# Designing a nanobody against an oak SHSP domain protein

The surface this nanobody covers is made mostly of β-strands, with a short helical stretch and some loop at its margins. It belongs to an SHSP domain-containing protein from Quercus and mixes charged, polar and hydrophobic side chains. All structures and outcomes here are model predictions, and none has been checked at the bench.

Target: MAMENVRRRGIGGRAPSRNHIVEEFVPYSGWTEDVNGRYLLIDLPGFKKEDIKLSIDGSGNMTATGQRQVNEDKMVYFDQSFKLPEKSDADKISGRFEGEILYVTVPKQAVKENVSD

Starting nanobody: QVQLQESGGGLVQAGGSLRLSCAASGTIYSIKLAGWYRQAPGKEREFVATIVRFGLADYADSVKGRFTISRDNAKNTVYLQMNSLKPEDTAVYYCAVVAALSPGSRRRRQYWGQGTQVTVSS

The two are predicted to dock like this:
């Protein structure tokens, strides 16, 4: 098998495989807002909590990534980045996964009249 | 032109360890998904491990707890640490990536390495 793969292509292994289909999934998502913060909802049908990672970088970008096996022959992944809204408290961002929806809470920066250090 | 350069394969005794590397070169904006696959003689290519951009990994049941996939995004390099190797791990191991070549493009390109032989003797 390795010799045929090398001979047939001669470059970098382009052989298709019935058992290794990989597809990008682009989830529906949307923002909502209330007086306390903004909320990003990401619809992830078929994913489990352990399939998902949320990362925040130091420049105000937030990325949701994940992958899962659809069946024995097919895997899907997603990789979606979001710009944080203005005046977001990036240190307090949290995520909750329920009902196959990732709820990302992005609190607004604190107003001094209601919070004191 | 994107090229994948695999290294680290070879012959090892059962119970031993190997570390495979796969360096991607060329014009790449980001590697969205990277993985390792293997093919033993007379068998179909099978999934070993995949890793998304920020480190979440998935593994075939046959390698869980023994193999660890990782990546260095700054070097566009993917690794497979293989511990507690068994004769049934003998195969050609292929690196594969799904990459975006430019910012803002929804176009994805899939690239495969040429494979590196891993042989585990009893």

Numbering runs sequentially along each chain rather than following an antibody scheme. Swaps are always in the binder, and each round is compared with the current lead, the best design so far. The starting nanobody is the first lead, and it has no reliable modelled placement on the target.

## Round 1: T50H

T50H: predicted binding deteriorates versus the current lead. This puts an imidazole ring in place of a small hydroxyl side chain in CDR2. Neither version docks convincingly, so contacts cannot explain the drop.

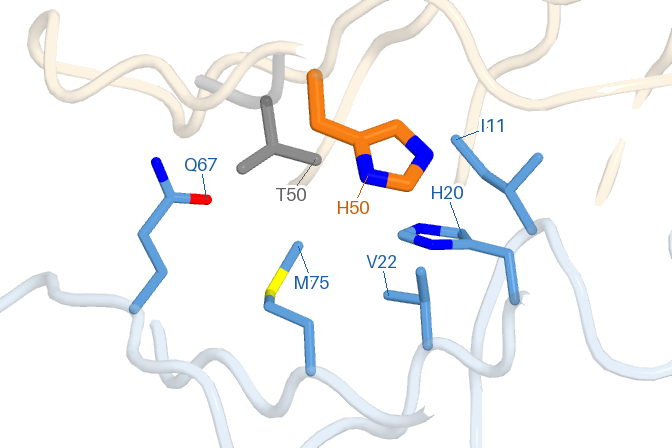
T50H near target I11, H20, V22, Q67 and M75, with the old side chain gray, the new one orange and target residues blue. Throughout, dashed lines are the polar contacts of just the one model drawn; some don't hold up in repeat predictions, and the text doesn't count them.

## Round 2: V52Y

Under the V52Y variant, interaction with the target is predicted to be disfavoured. The complex stays unresolved. Tyrosine may be too bulky for this CDR2 position, but that is a guess from size alone.

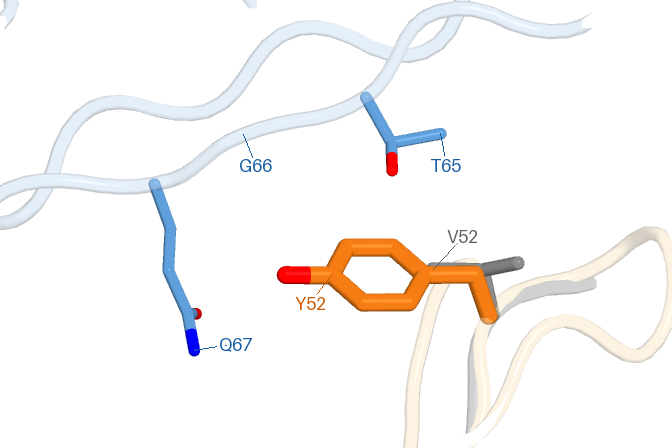
V52Y with target T65, G66 and Q67, the old binder overlaid on the variant's pose.

## Round 3: D58N and R106P

The computed binding call for D58N with R106P is essentially no change. The pair removes a negative charge from CDR2 and a positive one from CDR3. There is still no trustworthy pose, and the individual effects cannot be separated. Neither swap is kept.

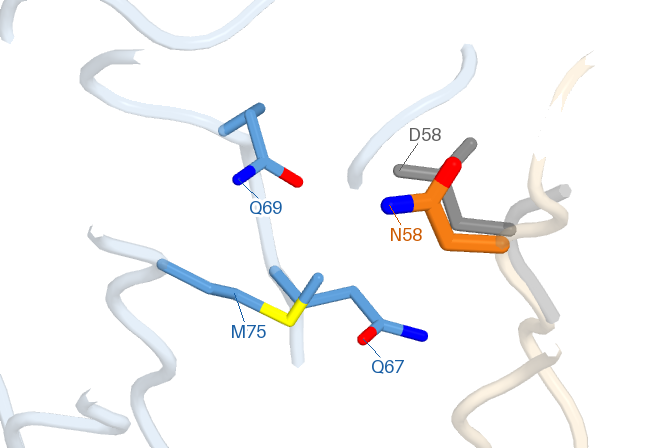
D58N with target Q67, Q69 and M75.

## Round 4: V52H

Introducing V52H decreases the binder's predicted affinity. Again there are no dependable contacts to read. Both rings tried here fare worse than valine, which suggests this CDR2 position prefers something compact.

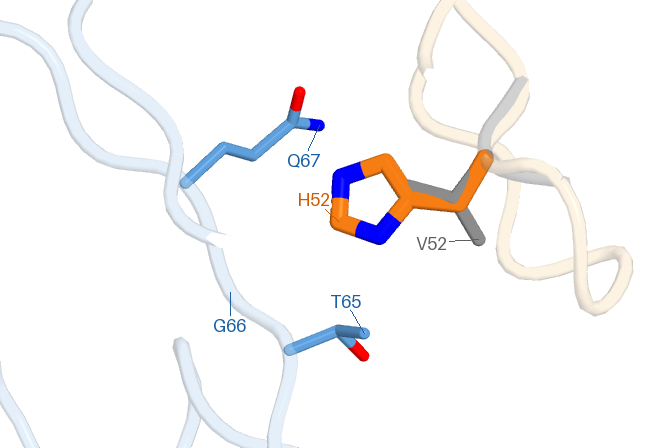
V52H with target T65, G66 and Q67, the old binder overlaid on the variant's pose.

## Round 5: F54L

Here's my read on F54L, going by the model: probably a gain in affinity. The binder now takes up a well-defined position, with its CDR2 leucine lying against target strand residues K53, L54, S55, T63 and T65.

That patch is largely polar, but threonine methyls and the lysine's carbon chain offer some greasy surface. Leucine plausibly settles there more easily than a flat, rigid phenyl ring. F54L becomes the lead.

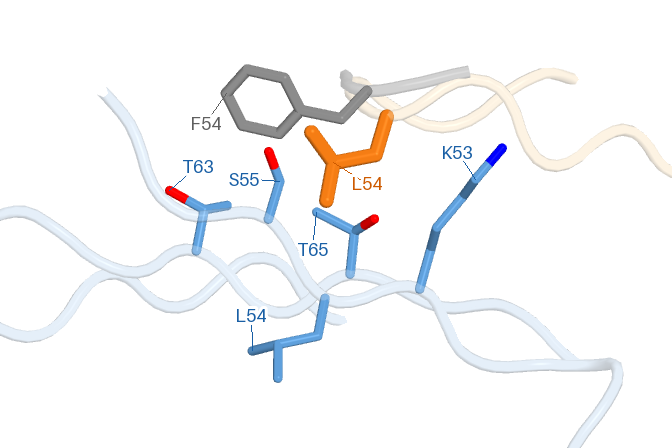
F54L with target K53, L54, S55, T63 and T65.

## Round 6: L56T

L56T: modelled binding improves over the current lead. In CDR2, the leucine rests against target D51, I52 and K53. Threonine touches only D51 of these and keeps the backbone hydrogen bond to target Q67.

So less contact can accompany a better prediction. A small polar side chain may simply be a better neighbour for the charged D51. L56T is carried forward.

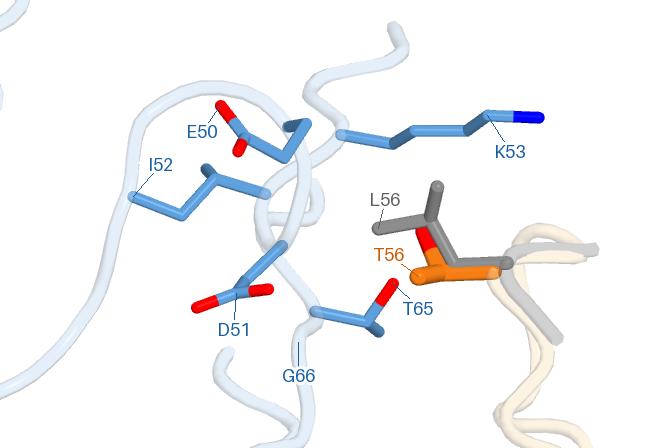
L56T with target E50, D51, I52, K53, T65 and G66.

## Round 7: V52T and V98I

Under the V52T and V98I variant, interaction with the target is predicted to be favoured. In CDR2, V52 contacts target T65, G66, Q67 and Y77, while T52 retains just G66 and Q67. In CDR3, V98 only grazes target Y77, whereas the longer isoleucine sits properly against it. The binder also shifts, and its D58 loses contact with target M75.

Better hydrophobic contact with the tyrosine is an appealing explanation, and threonine keeps position 52 compact. Still, the swaps arrive together, so neither can claim the credit. Both join the lead.

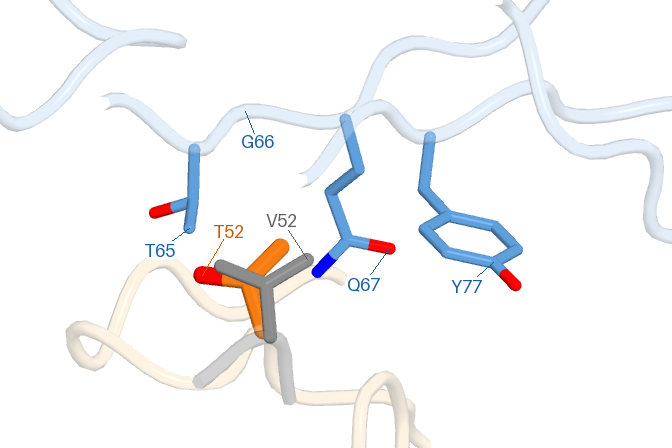
V52T with target T65, G66, Q67 and Y77.

## Round 8: A57H

The computed binding call for A57H is a loss. Alanine and histidine both merely brush target Q67 from this CDR2 position, so the contacts leave the result unexplained. Alanine stays.

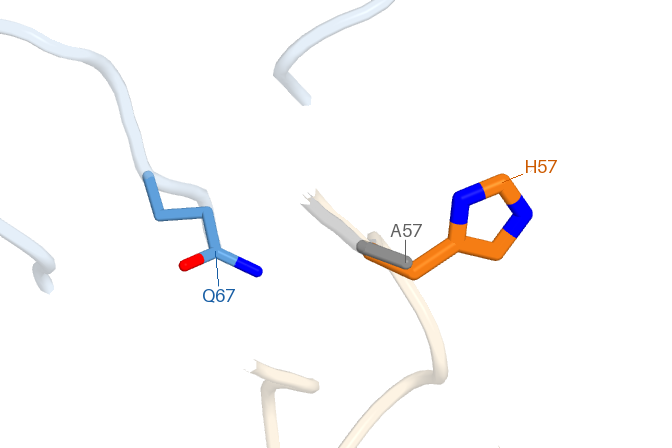
A57H with target Q67.

## Round 9: T50S and L54W

Introducing T50S and L54W sharply decreases predicted affinity. In the lead, binder T50 makes backbone and side-chain hydrogen bonds with target Q67 and leans on M75, while binder L54 covers the patch from round 5. With both CDR2 swaps, the model can no longer place the binder reliably.

Serine lacks threonine's methyl, and tryptophan is far larger than leucine. Either or both could be responsible, and the pair is dropped.

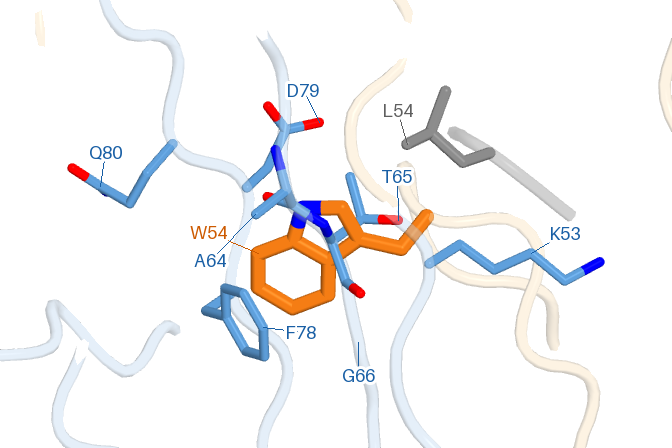
L54W overlaid on the earlier design's pose, with target K53, A64, T65, G66, F78, D79 and Q80.

## Round 10: R106G

Here's my read on R106G: probably a large loss in predicted affinity. This CDR3 arginine only skims target V26, and glycine makes no lasting contact. However, the binder moves, losing the hydrogen bonds from its R53 to target S81 and from its D58 to target Q69.

Such a faint direct contact hardly accounts for the damage. Glycine may loosen CDR3, with knock-on effects across the interface. R106 stays.

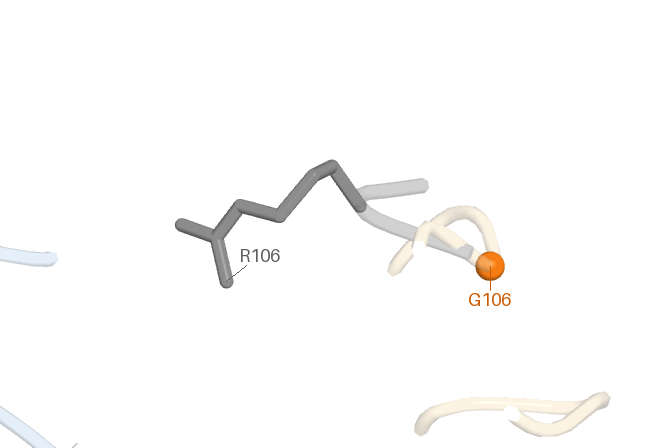
R106G, the old binder overlaid on the variant's pose, with no target residue near enough to draw.

## Round 11: R53S and R108W

R53S with R108W: predicted binding deteriorates severely versus the current lead. Binder R53, in CDR2, lies against target D79, forms a salt bridge with it and hydrogen-bonds to S81. Binder R108, in CDR3, pairs with target E24.

The variant has no credible docking arrangement. Removing both positive partners for these acids is a likely cause, though this round cannot divide the blame. Both arginines stay.

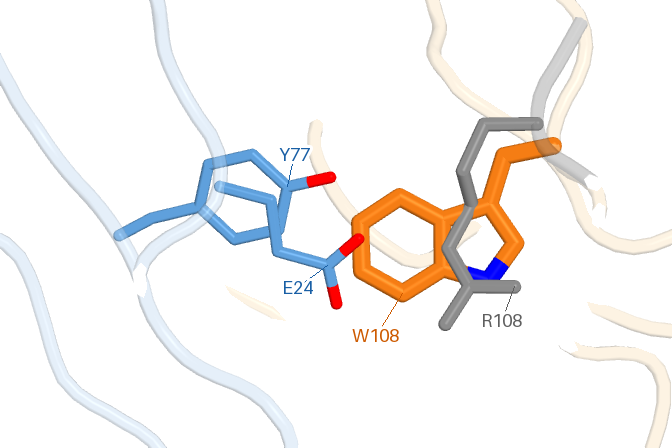
R108W overlaid on the earlier design's pose, with target E24 and Y77.

## Round 12: I98G

Under the I98G variant, interaction with the target is predicted to be strongly disfavoured. Isoleucine presses on target Y77, but glycine holds no stable contact, and the binder adopts a different pose.

This supports a role for hydrophobic bulk here, although added CDR3 flexibility could contribute. It does not tell us whether isoleucine alone beats valine. I98 is retained.

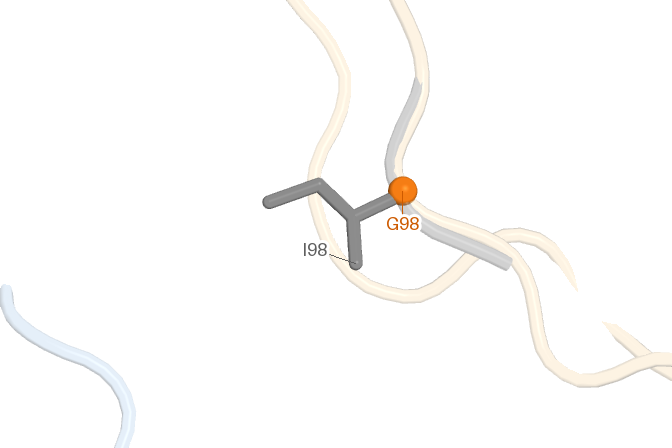
I98G, the old binder overlaid on the variant's pose, with no target residue near enough to draw.

## Round 13: R53K

The computed binding call for R53K is a large loss. Lysine preserves the charge in CDR2, yet the defined pose disappears.

Charge alone is evidently insufficient. Arginine's broad guanidinium group can donate hydrogen bonds in several directions, which probably lets it engage target D79 and S81 together. The lead keeps R53.

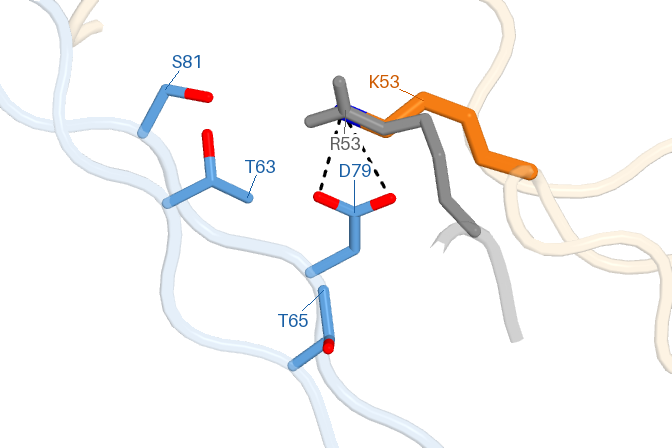
Binder swap R53K with target T63, T65, D79 and S81.

## Round 14: D58N

Introducing D58N increases predicted affinity. The CDR2 aspartate hydrogen-bonds to target Q69. Asparagine preserves that bond and also nestles against target Q67 and M75.

A neutral amide is probably easier to bury among these uncharged side chains than a carboxylate. Round 3 showed no benefit, but there the swap came with R106P in a binder lacking a settled pose. D58N now enters the lead.

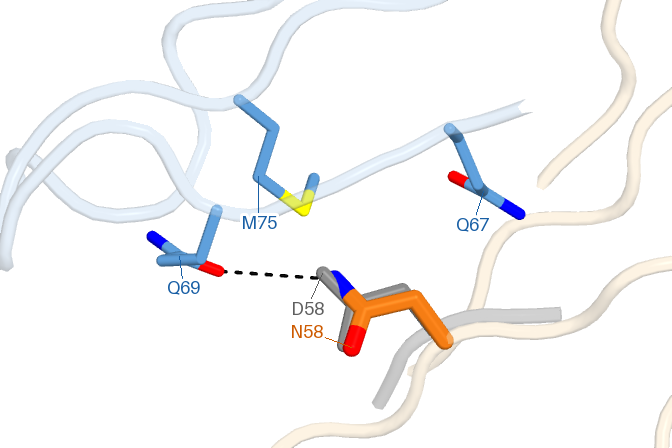
D58N with target Q67, Q69 and M75.

## Round 15: R108E

Here's my read on R108E, as modelled: probably a loss in affinity. The CDR3 salt bridge to target E24 gives way to two negative charges close together. Glutamate does pick up a hydrogen bond to target Y77, but the binder shifts and its K32 loses a salt bridge to target D79.

The new bond apparently cannot offset the repulsion and lost pairings. R108 stays.

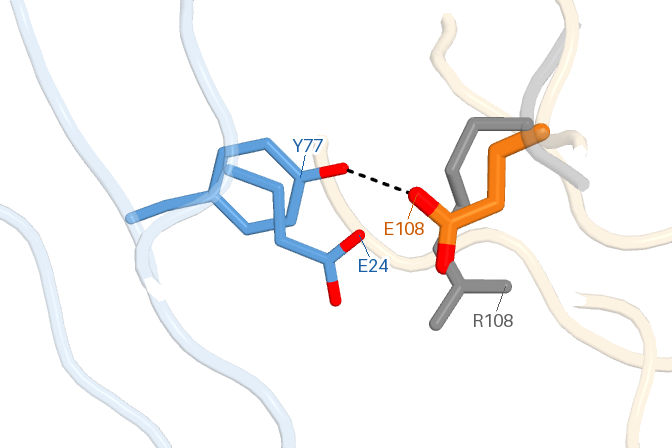
R108E with target E24 and Y77, the old binder overlaid on the variant's pose.

## Round 16: L54Y

L54Y: predicted binding deteriorates versus the current lead. The CDR2 tyrosine still touches target S55 and T63 but gives up target K53, L54 and T65 as the binder shifts.

Together with phenylalanine and, less cleanly, tryptophan, this suggests that aromatic rings fit the patch less well than leucine. The swap is discarded.

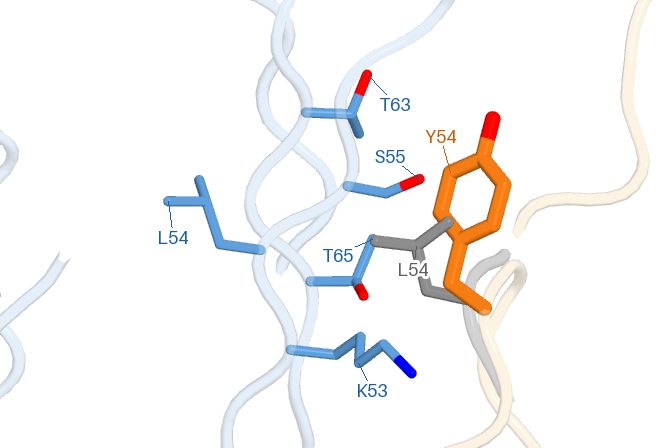
Binder swap L54Y with target K53, L54, S55, T63 and T65.

## What this target wants from a binder

The best design is the round 14 lead, carrying V52T, F54L, L56T, D58N and V98I. It is predicted to bind far better than the start, with a confidently modelled interface.

Final nanobody: QVQLQESGGGLVQAGGSLRLSCAASGTIYSIKLAGWYRQAPGKEREFVATITRLGTANYADSVKGRFTISRDNAKNTVYLQMNSLKPEDTAVYYCAVIAALSPGSRRRRQYWGQGTQVTVSS

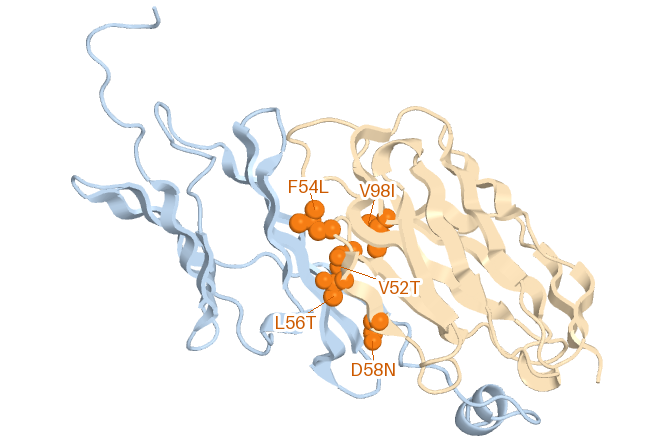
The whole final complex, target pale blue and binder pale orange, with side chains that differ from the start as orange spheres.

The predictions favour a CDR2 fitted closely to the target's strands. Binder position 54 prefers leucine on the patch around target T63 and T65. Compact polar side chains suit the region around target Q67: binder T50, T52, T56 and N58 all engage that glutamine, with T50 and N58 also reaching M75.

Target Y77 appears to want hydrophobic company, supplied by binder I98 along with L33 and K32 from CDR1. The target's acids favour positive partners: binder R108 for E24, and K32 and specifically arginine at 53 for D79. Binder framework residues Y37 and F47 rest on target H20, although neither they nor CDR1 were varied.

The predictions argue against rings at binder positions 52 and 54, histidine at 50 or 57, lysine at 53, negative charge at 58 or 108, and glycine at 98 or 106.